# Changing a minibinder for EnvC, side chain by side chain

The target is the murein hydrolase activator EnvC from Acetobacteraceae, possibly a single domain of it: MAGRVVSQFGADGTTGQTWSTPPGARVVSPCSGQVAFADTFRSYGLLLIMDCGDGYHVVLSGLDRLDAGVGQKVSAGEAVGQMGRPSSGRPSLYVELRRRGRAVDPRPWLAGNGRTG

The starting design is a helical minibinder of 71 residues: SSESDKDLAEILFEFGLRAAAILGSEEAEKLILADFKRASDKYNKAVGDPEAKRALEKIYEELKEELKKKR

In silico complex, binder last:
């Protein structure tokens, strides 16, 4: 994923990562799976939840546009949405990994490398 | 699978509680429950699993009760 982490898993009591991304950046699925949620969710704006199999779900929020809907199967690396272009600063993408419904450190799973699932 | 449906329900429950803590009003709580219901309905239609329907309905009632306790 393009961008840099500006709030790490566990920082300030958070259970996910916040990324600062280029304006208009494509948001791609970190896994091959099925979209479980794709809609607005109050204070989160646009929220996307992927069912990645093996008990993993990835929660993404802060998107400006969703390009995938609930029930849609997507491949890892497939575009699922887009970040906005705020009037000042850079947009933020929130990423939270859930294993069996509980938040876990996404770093080993995302593997920086992005090559193996 | 029924385990994945229960996991999704748990995730939505926690995000609902987080949203309620931020907004802090009865009106906001009603909107959060509406968001949850809409999400559940979309998932049930798209995935079509009777186990999913039961799991999400159970979590909806638990969320409603938990939000009531916050008052």
């Amino acid at each position: 994923m393009a961008g840099r982490v500006v709030s790490q898993f566990g920082a300030d009591g958070t259970t996910g990562q916040t990324w600062s991304t280029p304006p208009g950046a494509r948001v791609v699925s970190p896994c091959s799976g099925q979209v479980a949620f794709a809609d607005t969710f109050r204070s989160y704006g646009l929220l996307l939840i992927m069912d990645c199999g093996d008990g993993y779900h990835v929660v993404l929020s802060g998107l400006d546009r969703l390009d995938a809907g609930v029930g849609q199967k997507v491949s890892a690396g497939e575009a699922v949405g887009q970040m906005g272009r705020p009037s000042s600063g850079r947009p933020s993408l929130y990423v939270e990994l859930r294993r069996r419904g509980r938040a876990v450190d996404p770093r080993p799973w995302l593997a920086g490398n992005g090559r193996t699932g | 699978s029924s385990e994945s449906d229960k996991d999704l329900a748990e995730i939505l429950f926690e995000f609902g509680l987080r949203a309620a803590a931020i907004l802090g009003s009865e009106e906001a709580e009603k909107l959060i429950l509406a968001d949850f219901k809409r999400a559940s309905d979309k998932y049930n239609k798209a995935v079509g699993d009777p186990e999913a329907k039961r799991a999400l309905e159970k979590i909806y009632e638990e969320l409603k009760e938990e939000l009531k306790k916050k008052r």

The site lies mostly on the target's strands. EnvC offers a hydrophobic patch that includes A36, F37, F41, Y44, L47, I49 and V59, along with the charged residues D39, R42, D51, E96 and R98. The binder's first helix covers much of the patch and reaches target E96 and R98, while its second helix follows the target from A36 to R42.

All structures and outcomes here come from a prediction model, with nothing measured in a lab. Each mutant is built on, and compared with, the best design so far, called the template.

## S4L/I11D/A46F

In the starting binder, S4 hydrogen-bonds to target D51, I11 rests against target H57 and R98, and A46 touches target V70. Changing all three has a strongly negative predicted effect.

The model can no longer place the binder with confidence. Putting a charge at the packed position 11 is a plausible cause, but it cannot be separated from the two bulkier replacements.

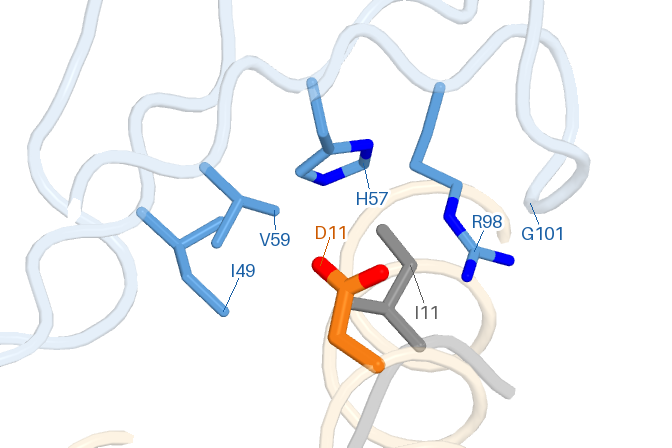
I11D laid onto the template's pose near target H57, R98 and G101, with the old side chain gray, the new one orange and target residues blue. These views use one predicted model apiece and draw its polar contacts as dashes; the text counts only contacts that most of the models share.

## F15E

Binder F15, on the first helix, sits among target Y44, V59, Y94 and E96 and makes a backbone hydrogen bond to Y44. Glutamate here is predicted to diminish binding.

E15 holds on to target Y44 and forms a salt bridge with R98, but it gives up V59 and Y94 and lies near the like charge of E96. Binder D35 also loses its salt bridge to target R42. The new ion pair probably cannot repay the lost packing and added repulsion.

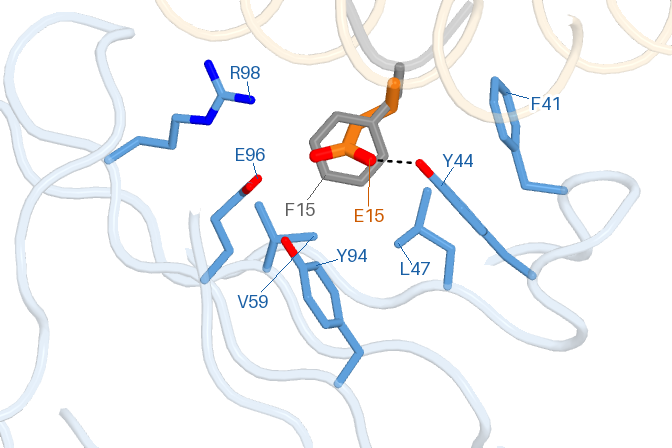
F15E among target residues including Y44, V59, Y94, E96 and R98.

## F15L

This mutant trades the same ring, with its contacts to target Y44, V59, Y94 and E96, for leucine. The predicted effect is strongly positive, and F15L joins the template.

L15 nestles against target F41 and Y44 and keeps the backbone hydrogen bond. Elsewhere, binder I11, A19 and L23 gain contacts with target G101, Y44 and R42, respectively. A side chain that is smaller than phenylalanine yet, unlike glutamate, still hydrophobic may let the whole helix settle closer.

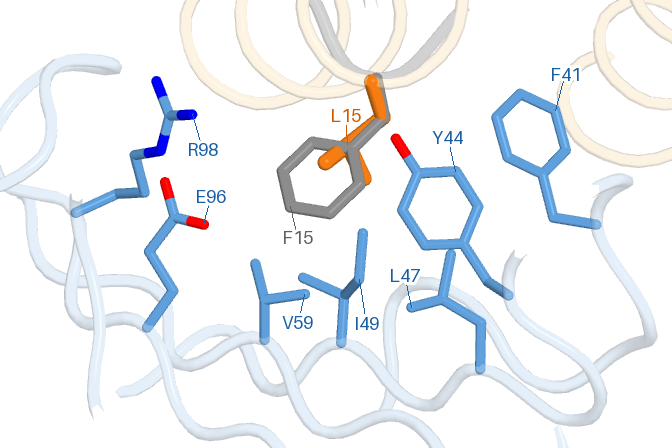
F15L with target F41, Y44, L47 and their neighbours.

## E14D/K42Y/Y43E

Binder E14 forms a salt bridge with target R98. On the second helix, K42 pairs with target D39 and Y43 leans on target A36. Together, the three changes are predicted to diminish binding sharply.

No reliable arrangement of the complex emerges. Removing a positive charge and adding a negative one on the helix that faces target D39 could be responsible, though this mutant isolates none of its changes.

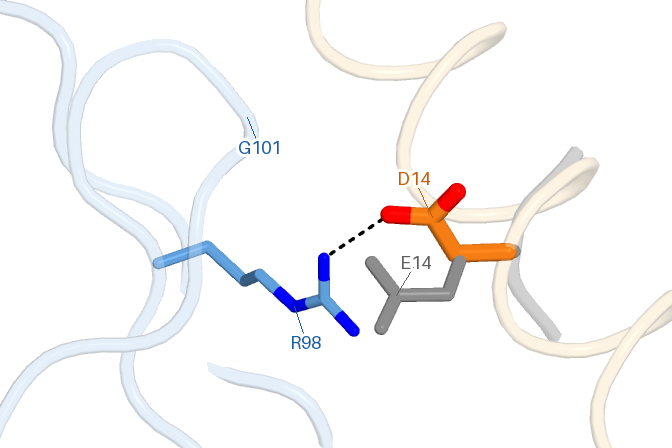
The E14D change of this mutant, beside target R98 and G101.

## A39G

Binder A39, in the second helix, presses its methyl group against target F37. Removing that group is predicted to boost binding, so A39G is carried forward.

G39 only grazes target F37, but binder L15 now reaches target L47, I32 meets target F41, and R38 lies against target D39. A contact between binder E10 and target G101 disappears. Glycine usually costs a helix some stability, but here the room for a closer approach seems to be worth more.

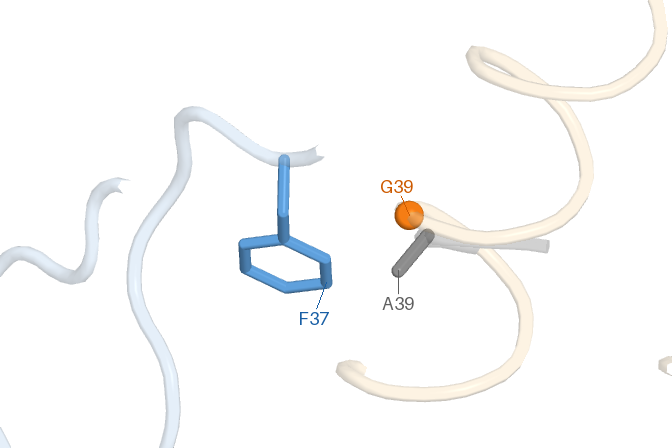
A39G next to target F37.

## L12P

Binder L12 lies in the middle of the first helix and also contacts target F37. With proline in its place, the predicted effect is strongly negative.

The binder's position becomes too uncertain to read contacts from. Proline lacks the amide hydrogen that a helix needs for its backbone hydrogen bonds, so it likely distorts this helix as well as removing a hydrophobic contact.

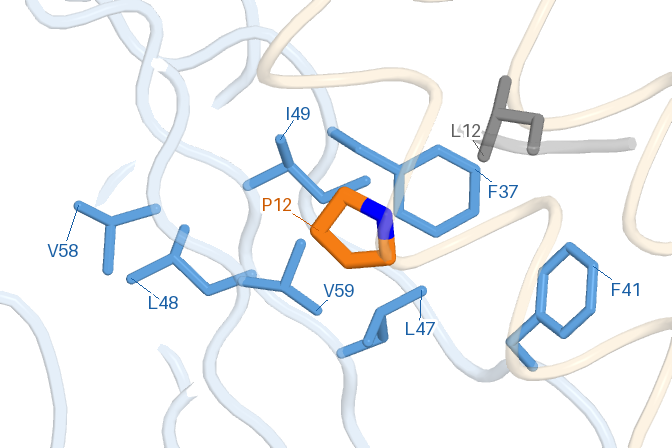
L12P laid onto the template's pose, near target residues including F37, F41 and I49.

## E14D

On its own, this change shortens the binder's salt-bridge partner for target R98 by one methylene group. Predicted binding is essentially unchanged, and the template keeps E14.

D14 still pairs with target R98, so either acid appears able to reach. Binder E10 regains target G101, while S4 loses its hydrogen bond to target D51. In hindsight, K42Y and Y43E are the likelier culprits in E14D/K42Y/Y43E, although the template has changed since.

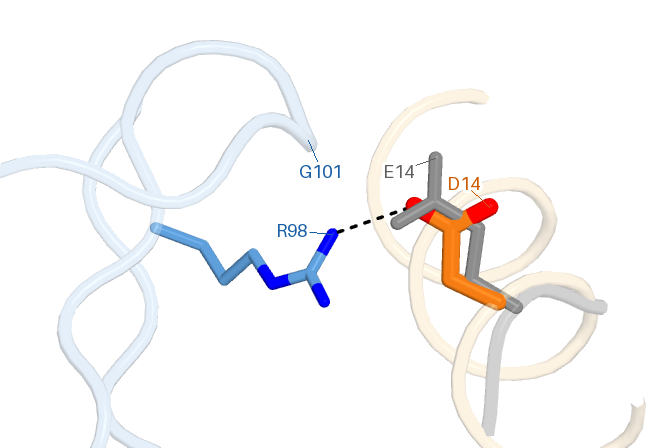
E14D with target R98 and G101.

## K70L

Binder K70 sits on the third helix and has no lasting contact with EnvC. The predicted effect of leucine is neutral, and the change is not kept.

L70 stays out of the interface too, which probably explains the indifference. The hydrogen bond from binder S4 to target D51 drops out, with no evident link to this change.

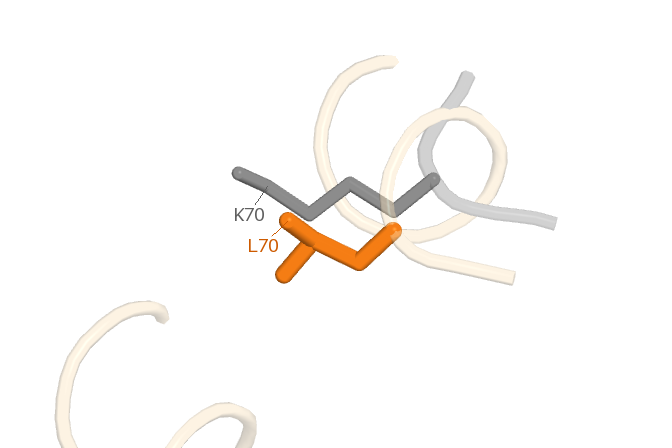
K70L, with no target residue near enough to draw.

## L8T/L31Y/D35I

Binder L8 fits against target A36 and I49, and L31 against target R42. Binder D35 touches target F41 and holds R42 through both a salt bridge and a hydrogen bond to its backbone. This mutant is predicted to diminish binding greatly.

The model finds no convincing placement for it. Threonine offers less hydrophobic surface, tyrosine adds bulk, and isoleucine can make neither of the aspartate's polar bonds. Any of these could contribute.

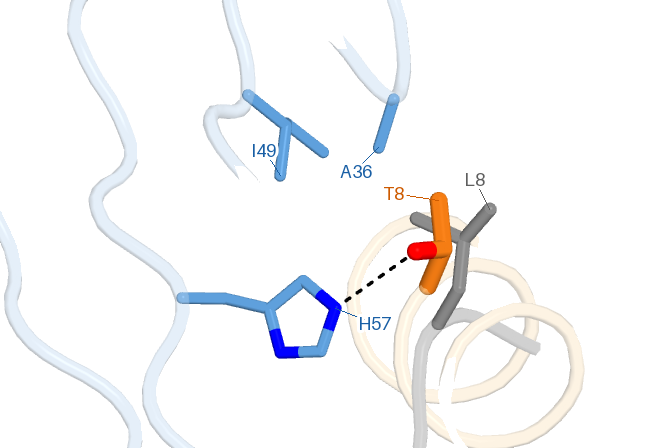
The L8T change with target A36, I49 and H57.

## D35Q

Here binder D35 alone, the partner of target F41 and R42, becomes a longer, neutral glutamine. The predicted effect is negative.

Q35 still touches both residues and adds a hydrogen bond to target T40, but the salt bridge and the bond to the R42 backbone are gone. Binder R38 also loses its packing against target D39 and its bond to the T40 backbone. Aspartate's charge and short reach appear to suit this spot better.

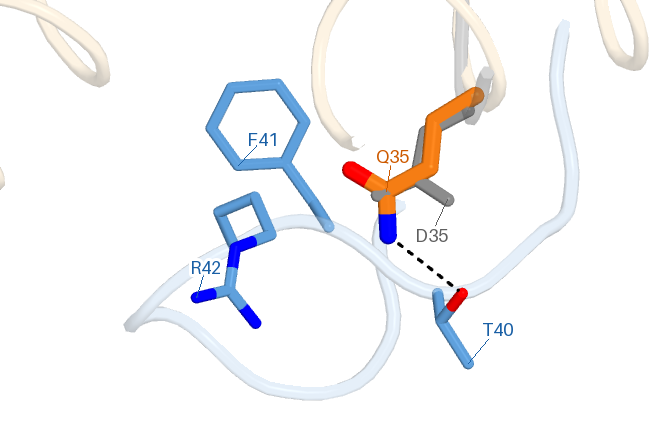
D35Q alongside target T40, F41 and R42.

## I11E

In the template, binder I11 is tucked against target H57, R98 and G101. Swapping it for glutamate is predicted to diminish binding severely.

There is no dependable model of the contacts. An acid near target R98 might look attractive, but a charged group in a packed position has to shed water, and that cost may outweigh any pairing.

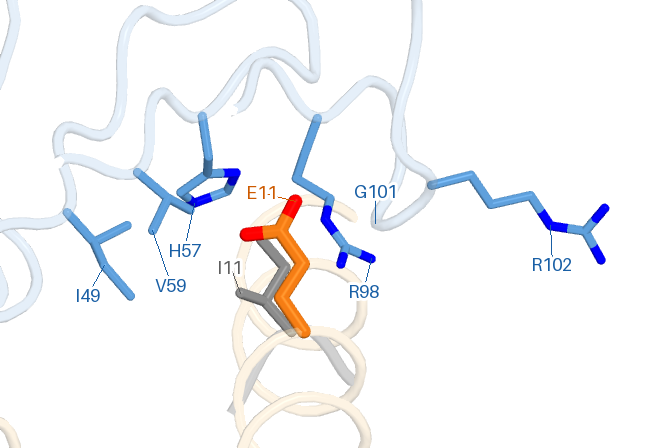
I11E laid onto the template's pose, near target residues including H57, R98 and G101.

## I11T

Threonine is the next replacement for binder I11, facing the same target H57, R98 and G101. Predicted binding holds about level, and the template is unchanged.

T11 loses target H57 and G101 but stays against R98 and hydrogen-bonds to it. Binder S4 lets go of target D51. Threonine is uncharged and branched like isoleucine, which suggests that this position accepts some polarity but not a negative charge.

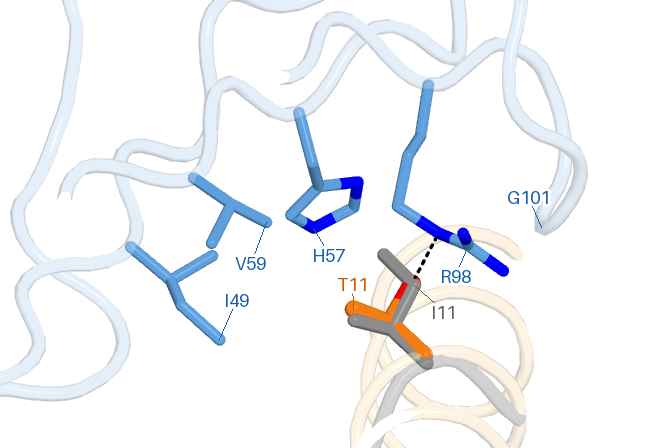
I11T with target I49, H57, V59, R98 and G101.

## G39D

Binder G39 makes only glancing contact with target F37. Giving it an aspartate side chain has a large negative predicted effect.

The complex is no longer modelled with confidence. Glycine ranks above alanine here and far above aspartate, so space is probably tight, and an aromatic ring is a poor neighbour for a carboxylate. Repulsion from target D39 may add to the cost.

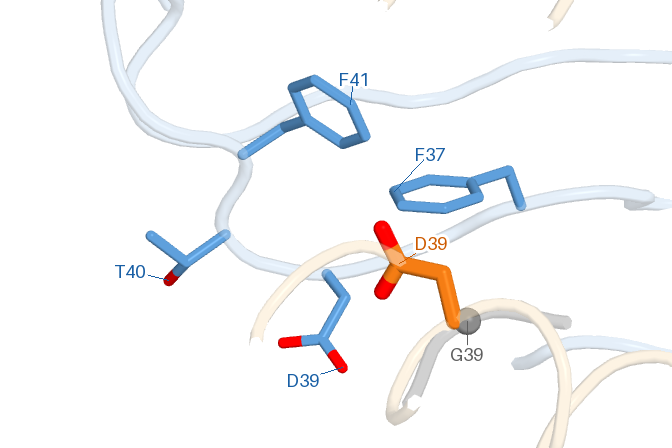
G39D laid onto the template's pose beside target F37, D39, T40 and F41.

## S4A

Binder S4, at the start of the first helix, hydrogen-bonds to target D51. Alanine makes no appreciable difference to predicted binding, and serine stays.

A4 just brushes target D51 and H57. The hydrogen bond seems to be worth little, which agrees with its loss in several other neutral mutants.

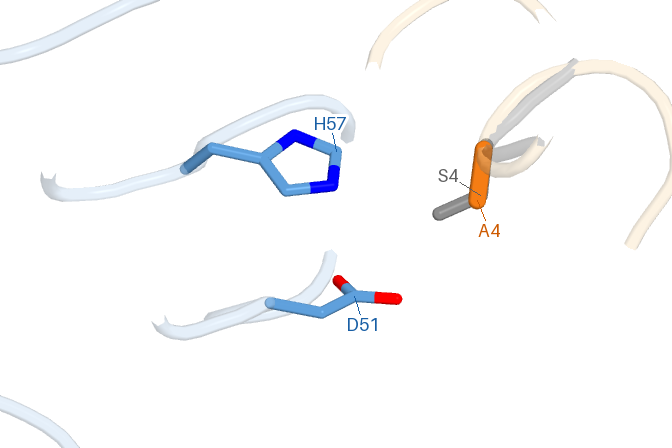
S4A near target D51 and H57.

## R38I

Binder R38 lies along target D39, forms a salt bridge with it and hydrogen-bonds to the backbone of target T40. For isoleucine, the predicted effect is strongly negative.

I38 makes no consistent contact, and the binder shifts. Binder S4 gains target H57 and L12 gains target F41 and I49, but L23 and L31 come off target R42, and I32 comes off target F41. The long arginine likely serves as an anchor that sets the binder's position.

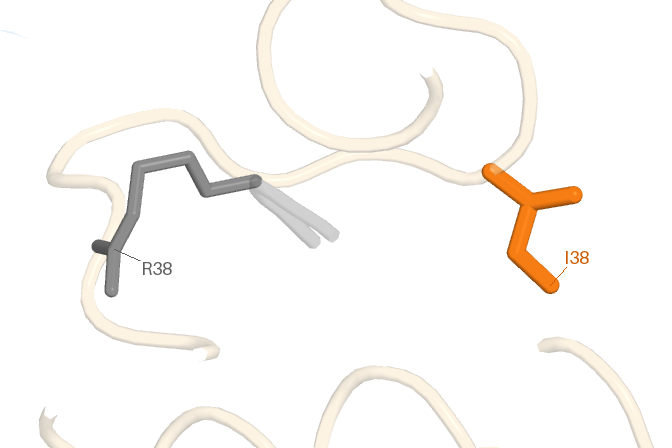
R38I with the old binder laid onto the new pose and no target residue close enough to draw.

## D5A/F13K/E14D

All three positions are on the binder's first helix. D5 and F13 have no persistent contact with EnvC, while E14 pairs with target R98. The combination is predicted to boost binding and becomes the template.

A5 and K13 remain out of contact, and D14 keeps the salt bridge. Binder L12 gains target F41, while A19 loses target Y44 and L23 loses target R42. These contacts do not explain the gain. E14D alone is neutral, so the other two changes may act indirectly, perhaps through overall charge, but neither can be given the credit.

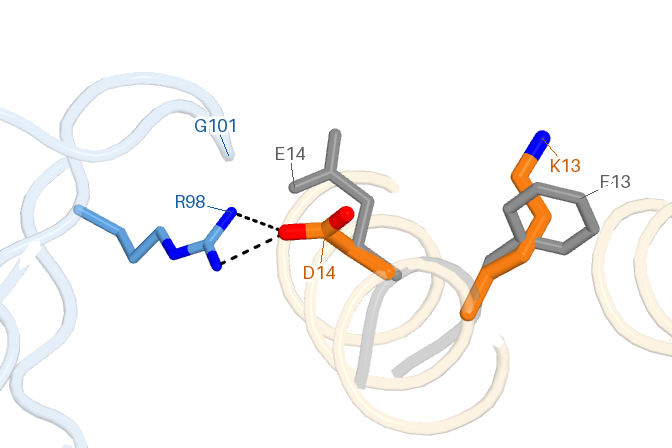
E14D and F13K, with target R98 and G101.

## G16W

Binder G16, on the first helix, only skims target F41. Tryptophan at this position is predicted to diminish binding substantially, so glycine remains.

W16 does pack against target F41, as does binder L15, and D14 gains packing against target R98. However, L15 loses both its packing and its backbone hydrogen bond with target Y44, and binder L12 loses target F41. The large ring seems to push its neighbours out of more useful contacts.

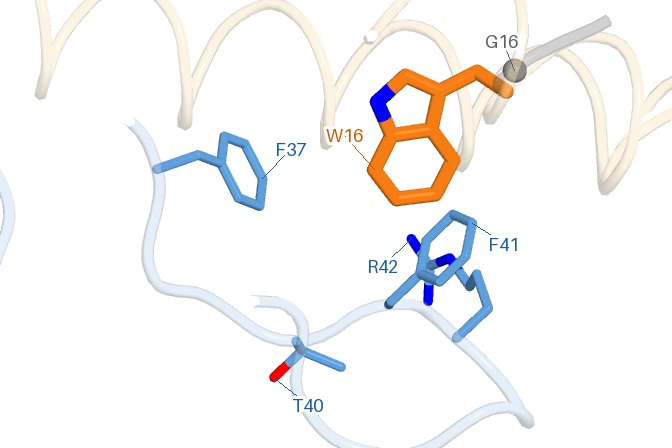
G16W with target F37, T40, F41 and R42.

## The design with D5A/F13K/E14D/F15L/A39G

The best design of the series carries F15L, A39G and D5A/F13K/E14D. It ranks far above the start in predicted binding, and its interface is modelled with confidence.

Its sequence is: SSESAKDLAEILKDLGLRAAAILGSEEAEKLILADFKRGSDKYNKAVGDPEAKRALEKIYEELKEELKKKR

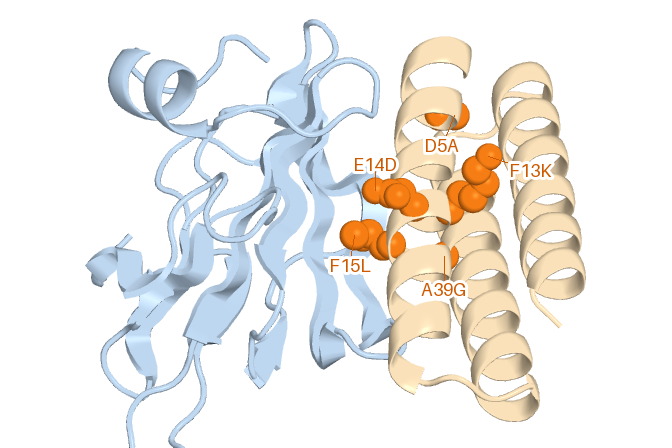
The whole final complex, with the target pale blue, the binder pale orange and side chains that differ from the start as orange spheres.

## What EnvC wants from a binder

On the first helix, the predictions favor a hydrophobic face of moderate size: binder L8 on target A36 and I49, L12 on target F37, F41 and I49, and L15 on target Y44 and L47. Position 15 prefers leucine to phenylalanine, and both to glutamate. Position 11 accepts isoleucine or threonine. Beside this face, either acid at position 14 pairs with target R98, and binder R18, which no mutant tests, pairs with target E96.

On the second helix, they favor charged side chains that also bond to the target's backbone: binder D35 for target R42, and binder R38 for target D39 and T40. Binder K42 adds another salt bridge to target D39, though it is never changed alone. Serine at binder position 4 and lysine at 70 appear to matter little.

The predictions also favor leaving room for target F41 and F37, with glycine at binder positions 16 and 39. They argue against a bulky ring at 16, acids at 11, 15 or 39, proline at 12, and giving up the charged anchors at 35 and 38.